# Substitutions in a minibinder against a short-chain dehydrogenase

The target was an NAD(P)-dependent dehydrogenase of the short-subunit alcohol dehydrogenase family, from Pseudomonadota.

Target sequence: MAIIFTSTFVGYSFAFPGTAAYAASKAGLIGLTQALAAEYGPQGVRVNAILPGAVDTEMYRGMNDTAESQTFVTGLHALKRVAKPEEIARSALYLASDDSSFVTGTASLVDGGASITRT

Starting minibinder sequence: SALAIIREILRALFEAVAALYRAFSRGGGGPFEVTVVVKLDDDDDEEEKEVKKLVKEVAKEAGFPPADDYKDIKRVFKENDKKVVVITFRLRSQ

Here is the predicted structure of the unmutated complex.
């Protein structure tokens, strides 16, 4: 069995003003991941978290409805774009697959380099 | 059993993370989503059906409103005869 939680890079490696409750809740998934991986690992259960950057969803487009806002968000990423939903889904499938059979308790950034880009 | 493990994982999610968001979010905040991906070991519609039932039971036990605070259990992917169940929880600010 494999369990994947979708968290965020916000509250782990990056922060925005006005996101305290969101960031705390999403960061809590990282601690939860570690605890569950330790507890259920003896039963062959792997538990991992994915920490996406910005993803092109209806929620993203609703929150970033101006050209200026979208340029700012895309500029945060080393890749200079937001992720497609399927790019996050592919990372989740890797963690669900036997290709990651020794991977458990991890927090995996899938953020297009946003955590390490200074712009 | 697999269902028993999934039950405890979902309970931990609701009690730790969803409760934290509700406790600290301001009224009128936007939706908060958590996606849980569960790989099942076989392609069995009966196991998927039991997972769906289990999600509703655990959400109710945790004091969350039925259905309105989570979207659905969906079979995301069937590749190499592996079934992946994606559960999306969408918390509304009220």
């Amino acid at each position: 069995m494999a369990i994947i939680f979708t968290s965020t890079f916000v509250g782990y490696s990056f922060a925005f003003p006005g996101t305290a409750a969101y960031a705390a809740s999403k960061a809590g998934l990282i601690g939860l991941t570690q605890a569950l991986a330790a507890e259920y690992g003896p039963q062959g259960v792997r538990v991992n978290a994915i920490l996406p950057g910005a993803v092109d969803t209806e929620m993203y487009r609703g929150m970033n409805d101006t050209a200026e806002s979208q340029t700012f968000v895309t500029g945060l990423h080393a890749l200079k774009r937001v992720a497609k939903p399927e790019e996050i889904a592919r990372s989740a499938l890797y963690l669900a697959s036997d290709d990651s059979s020794f991977v458990t308790g991890t927090a995996s950034l899938v953020d297009g380099g946003a955590s390490i880009t200074r712009t | 059993s697999a269902l028993a493990i999934i039950r405890e994982i979902l309970r931990a999610l609701f009690e730790a993370v969803a409760a934290l968001y509700r406790a600290f979010s301001r009224g009128g905040g936007g939706p908060f989503e958590v996606t849980v991906v569960v790989k099942l070991d076989d392609d069995d519609d009966e196991e998927e059906k039991e997972v769906k039932k289990l999600v509703k039971e655990v959400a109710k036990e945790a004091g969350f409103p039925p259905a309105d605070d989570y979207k659905d259990i969906k079979r995301v992917f069937k590749e190499n005869d592996k079934k992946v169940v994606v559960i999306t929880f969408r918390l509304r600010s009220q």

All structures were computed, so every effect on binding is a prediction rather than a measurement.

Trial 1. Following V38A/D41Y, predicted affinity decreased relative to the parent, the best design so far (here the starting sequence). In the binder's first strand, V38 had rested against target I3, which alanine scarcely reached. Loop residue Y41 gained packing and a hydrogen bond to the backbone of target M1, apparently too little compensation.

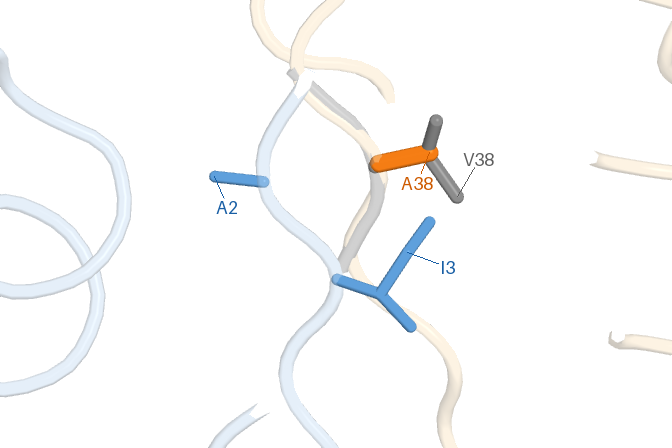
V38A beside target A2 and I3, with the old side chain gray, the new one orange and target residues blue. Throughout, dashed lines are the polar contacts of just the one model drawn; the text goes by what most predictions agree on, which may be fewer bonds.

Trial 2. Carrying E8D/I73F, the binder was predicted to bind better and became the parent. In its third helix, I73 had made no lasting contact, whereas F73 lay against target T6, I88, A89 and A92. The binder shifted, and its E33 formed a backbone hydrogen bond with target T8. Since D8, like E8, only grazed target Y40, the large hydrophobic ring seemed the likelier contributor.

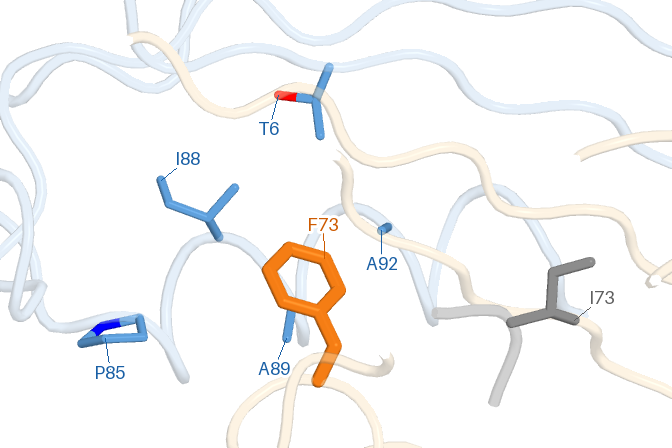
I73F with target T6, I88, A89 and A92, the old binder overlaid on the new pose.

Trial 3. When A12P/F14R/Y70F/F77Y was assessed, modeled binding was far weaker than the parent's. Binder F77 had covered target A92, L93 and A96, but Y77 retained only L93, and binder F70 lost target T57. The pose changed, breaking backbone pairing with target T6 and T8. Proline may also have distorted the first helix.

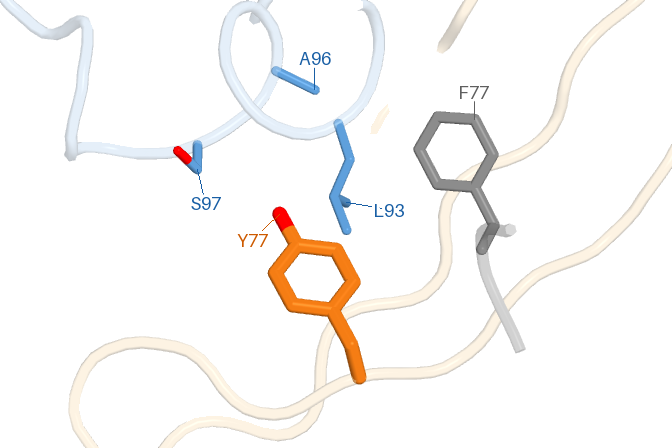
F77Y with target L93, A96 and S97, the old binder overlaid on the new pose.

Trial 4. Against the target, L13Y/V37T/L40P was predicted to perform better than the parent, and replaced it. In the first helix, Y13 kept target F5 and L32 and also reached L29, plausibly covering more of this hydrophobic surface. Binder T37, branched like valine, preserved packing and backbone pairing with target I4, while position 40 still only brushed target M1. Individual contributions were unresolved.

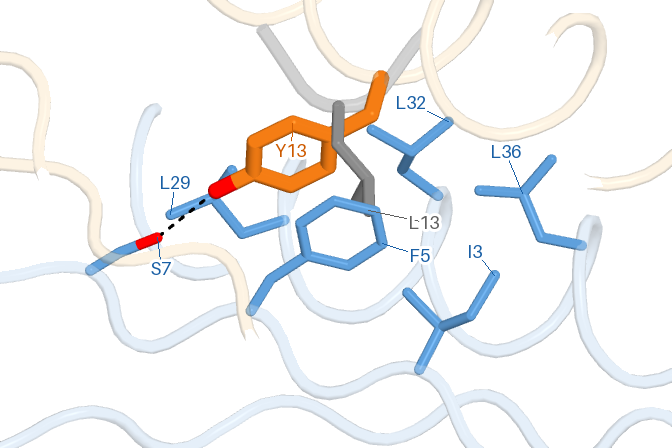
L13Y among target F5, S7, L29, L32 and L36.

Trial 5. The expected effect of I9A/V17A/F24I/F77S was much weaker binding. In the first helix, I9 had nestled among target I3, F5, L36 and Y40, but alanine held only L36. Binder I24 lost target S25, and S77 gave up nearly all the packing of F77. Shrinking several hydrophobic side chains together probably left the shifted binder poorly seated.

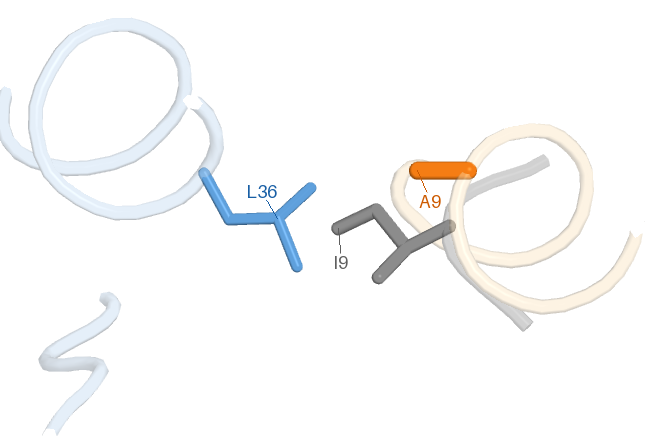
I9A with target L36, the old binder overlaid on the new pose.

Trial 6. The I9V/L20S variant was dropped, with far worse predicted binding. Binder V9, one carbon smaller than isoleucine, lost target L36, and the pose moved. Further along the helix, S20 gained a hydrogen bond to target S25, but this polar contact apparently could not offset the disturbed packing.

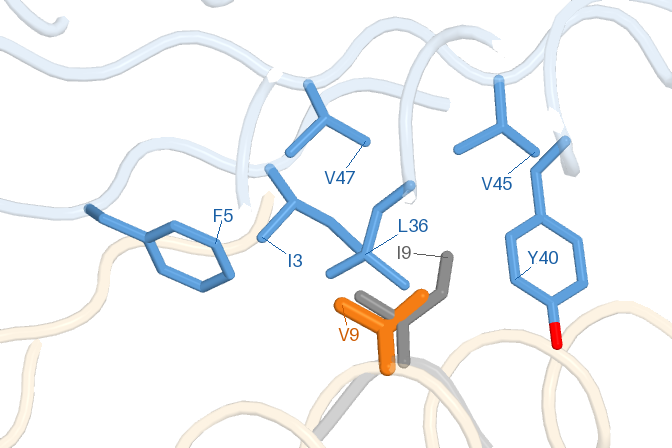
I9V among target I3, F5, L36 and Y40.

Trial 7. After I5L/I9F/A16L/D72L, computed affinity fell far below the parent's. Binder F9 met target L32 and L36 but left I3, F5 and Y40, suggesting that a ring fitted the isoleucine site poorly. In the altered pose, binder L5 lost target Q43, and binder L16 and L72 made no stable contacts. Removing the negative charge near target E86 did not rescue the combination.

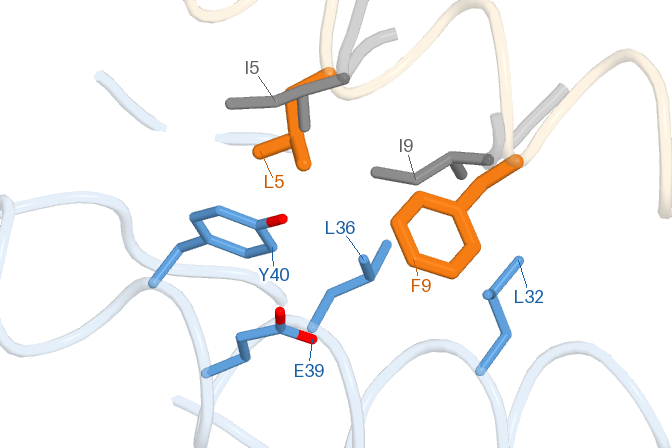
I9F/I5L with target L32, L36, E39 and Y40, the old binder overlaid on the new pose.

Trial 8. With I9M/F24T/V38W/D41V, the binder was predicted to bind far worse than the parent. Its flexible M9 lost target Y40, and its smaller T24 hardly reached target A21. Binder W38 lost target I3, perhaps being too bulky for that strand position, and V41 surrendered the hydrogen bond that D41 now made to the backbone of target M1.

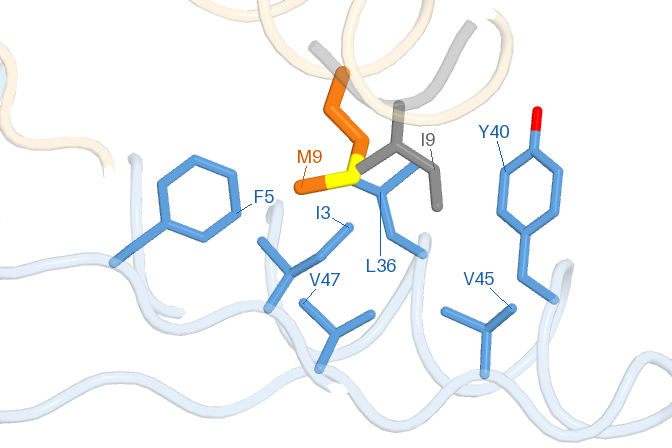
I9M among target I3, F5, L36 and Y40.

Trial 9. Assessment of V17A/E33R/T37L indicated weaker predicted binding than the parent's. Binder R33 and L37 kept their backbone hydrogen bonds to target T8 and I4, and position 17 had no steady contact before or after. Arginine lost the packing on target M59, a possible cause, although contacts gained elsewhere left the explanation incomplete.

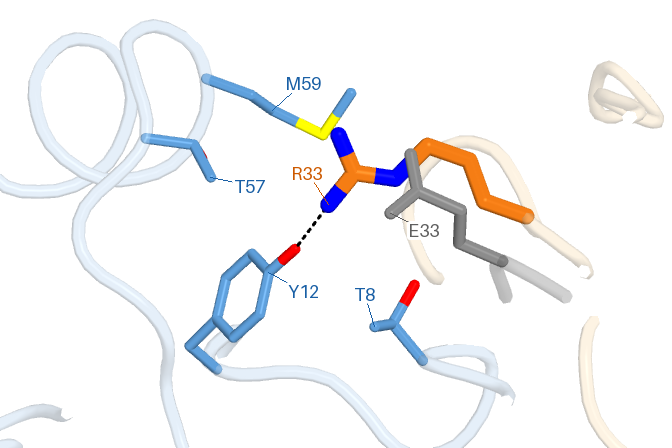
E33R with target T8, Y12, T57 and M59.

Trial 10. In the models, E33Q/V38Y/D72R/R75Y performed far worse than the parent. Binder Q33 lost target M59, and Y38 exchanged target I3 for M1. In the third helix, R72 lost target P85, Y75 forfeited arginine's salt bridge to target E86, and the unchanged F73 left target I88, A89 and A92. Loosening of this helix probably contributed.

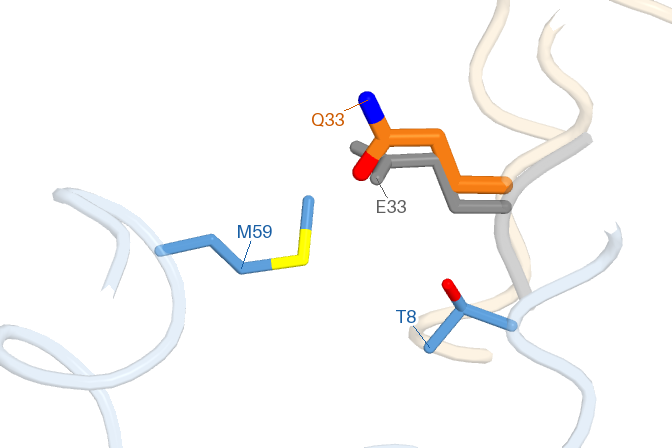
E33Q with target T8 and M59.

Trial 11. The predicted effect of A12S/K39P was much weaker binding. Binder K39 had paired through its backbone with target A2, whereas proline, which lacks an amide hydrogen, made no lasting contact. The binder shifted, and its T37 stopped packing against target I4. Position 12 remained peripheral, so disrupted strand pairing was the more plausible cause.

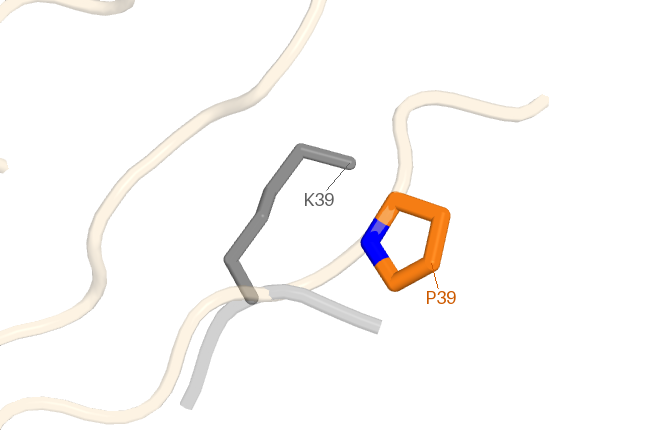
K39P, with the old binder overlaid on the new pose and no target residue near enough to draw.

Trial 12. The D69E/K82E variant brought no clear predicted gain or loss, and the parent was retained. Both positions lay in binder loops. Residue 69 stayed out of steady contact, and E82 leaned on target L93 as lysine had, suggesting that this contact depended little on charge.

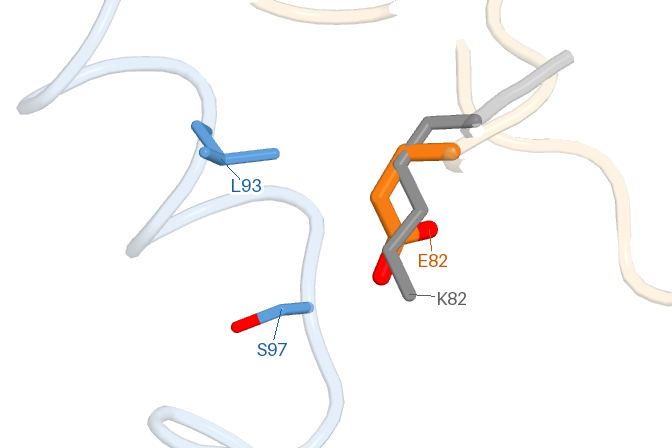
K82E with target L93 and S97.

Trial 13. Following I5L/A12T/S25F/G30M, predicted affinity increased, and the variant became the parent. Two previously unengaged binder loop positions joined the interface: F25 met target F9, and M30 lay against target G11, Y12 and F16. In the first helix, T12 settled onto target L36, while L5 kept target Y40 and Q43. The added hydrophobic coverage probably helped, though no substitution was tested alone.

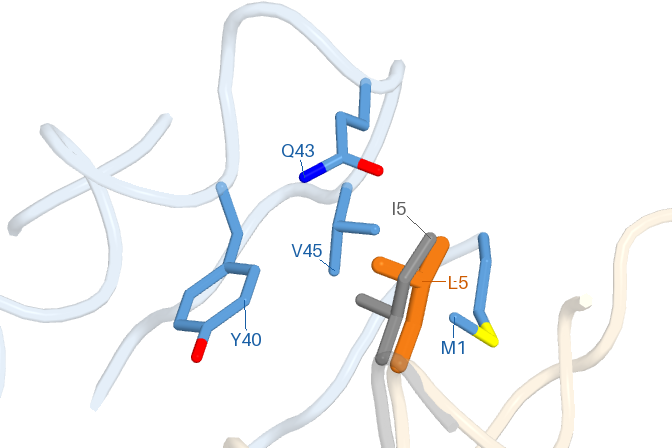
I5L with target M1, Y40, Q43 and V45.

Trial 14. Carrying V38I/K74D/R90V, the binder was expected to bind much like the parent, which was kept. Its I38 preserved the packing on target I3 that alanine, tryptophan and tyrosine had lost. In the second strand, V90 touched target M59 as arginine had, and binder position 74 remained unengaged.

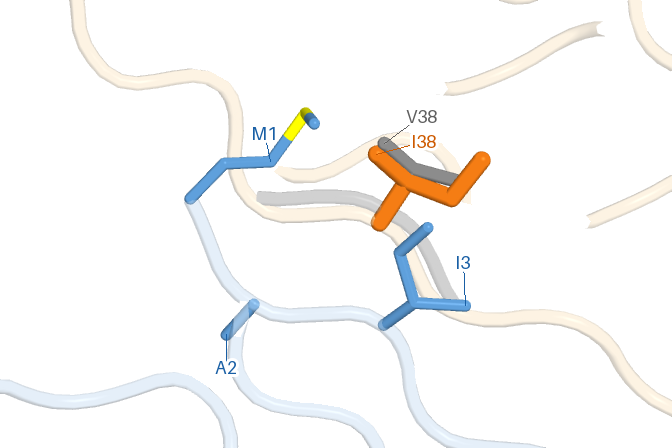
V38I with target M1, A2 and I3.

Trial 15. When L20I/P31K was assessed, it bound less strongly than the parent in the prediction. Binder P31 had rested on target M59 and M63, and lysine traded both for a backbone hydrogen bond with target V10. Binder position 20 switched from target G28 to S25. Proline's packing and rigidity may have been worth more to the loop than the new bond.

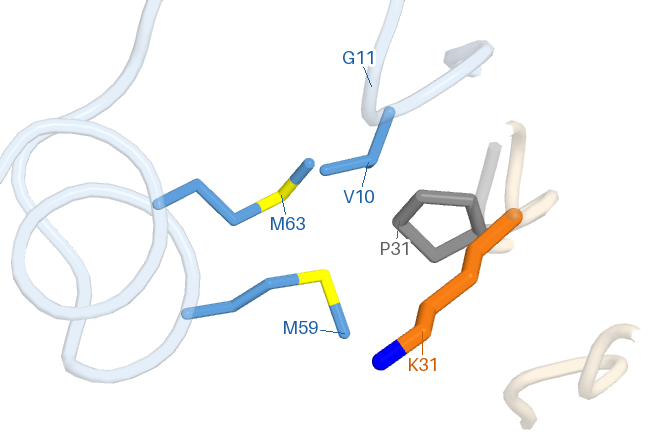
P31K with target V10, G11, M59 and M63.

Trial 16. Against the target, I9L/Y13F/A16R/D41V was predicted to perform worse than the parent. Binder L9 lost target F5 and V45, though it gained a backbone hydrogen bond to Y40. Binder F13 lacked the hydrogen bond that Y13 made to target S7 in this parent, and V41 lost the one to target M1. Binder R16 still met target L32. Both altered shape and lost polar contacts may have mattered.

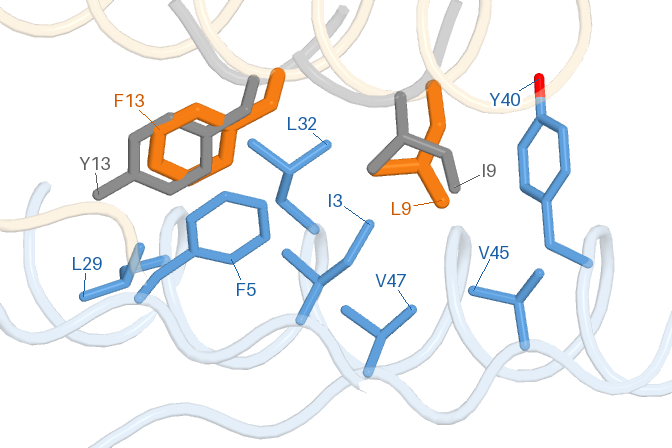
I9L/Y13F among target I3, F5, L29, L32, Y40 and V45.

Trial 17. The expected effect of D8P/F32M/A67I was weaker binding. In the first strand, F32 had spanned target S7, T8 and F9, whereas methionine held only F9. Binder P8 largely lost target Y40, which D8 had come to contact, and may have strained the helix. Loop position 67 made no lasting contact in either form.

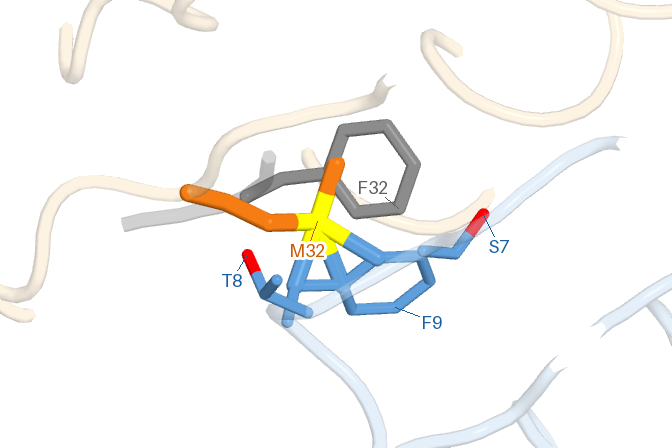
F32M with target S7, T8 and F9.

The best design overall came from trial 13 and carried I5L/E8D/A12T/L13Y/S25F/G30M/V37T/L40P/I73F. It was predicted to bind far better than the starting design, with a confidently modeled interface.

Final sequence: SALALIRDILRTYFEAVAALYRAFFRGGGMPFEVTVTVKPDDDDDEEEKEVKKLVKEVAKEAGFPPADDYKDFKRVFKENDKKVVVITFRLRSQ

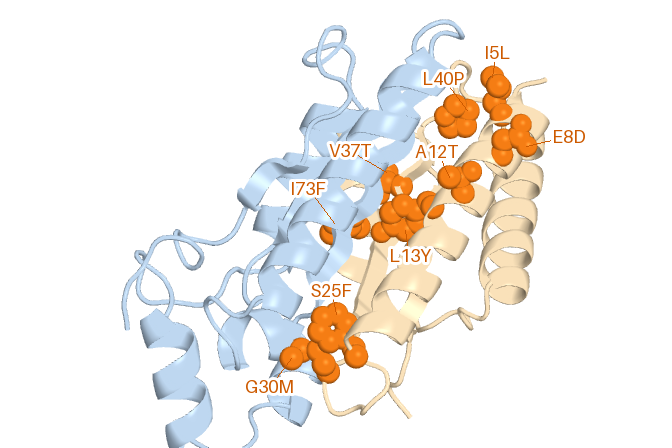
The final complex, with the target pale blue, the binder pale orange and side chains that differ from the start as orange spheres.

The predictions favored a binder whose first strand paired, through the backbone at positions 33, 35, 37 and 39, with target T8, T6, I4 and A2. Along that strand they favored aromatic F32, E33 against target M59, and valine or isoleucine at 38 against target I3. In the first helix, branched I9 and aromatic Y13 covered the hydrophobic surface around target F5 and L36. In the third, F73 and F77 covered the target helix from I88 to A96, while positively charged R75 paired with target E86. Hydrophobic loop residues F25, M30 and P31 extended the interface, and D41 hydrogen-bonded to target M1.

Because substitutions always came in groups, the cautions are inferences. The predictions disfavored variants that replaced binder I9, put polar groups at 77, placed very small or aromatic residues at 38, or introduced proline into the first helix or the paired strand. Variants that gained a hydrogen bond while giving up hydrophobic packing also repeatedly fared worse in the models.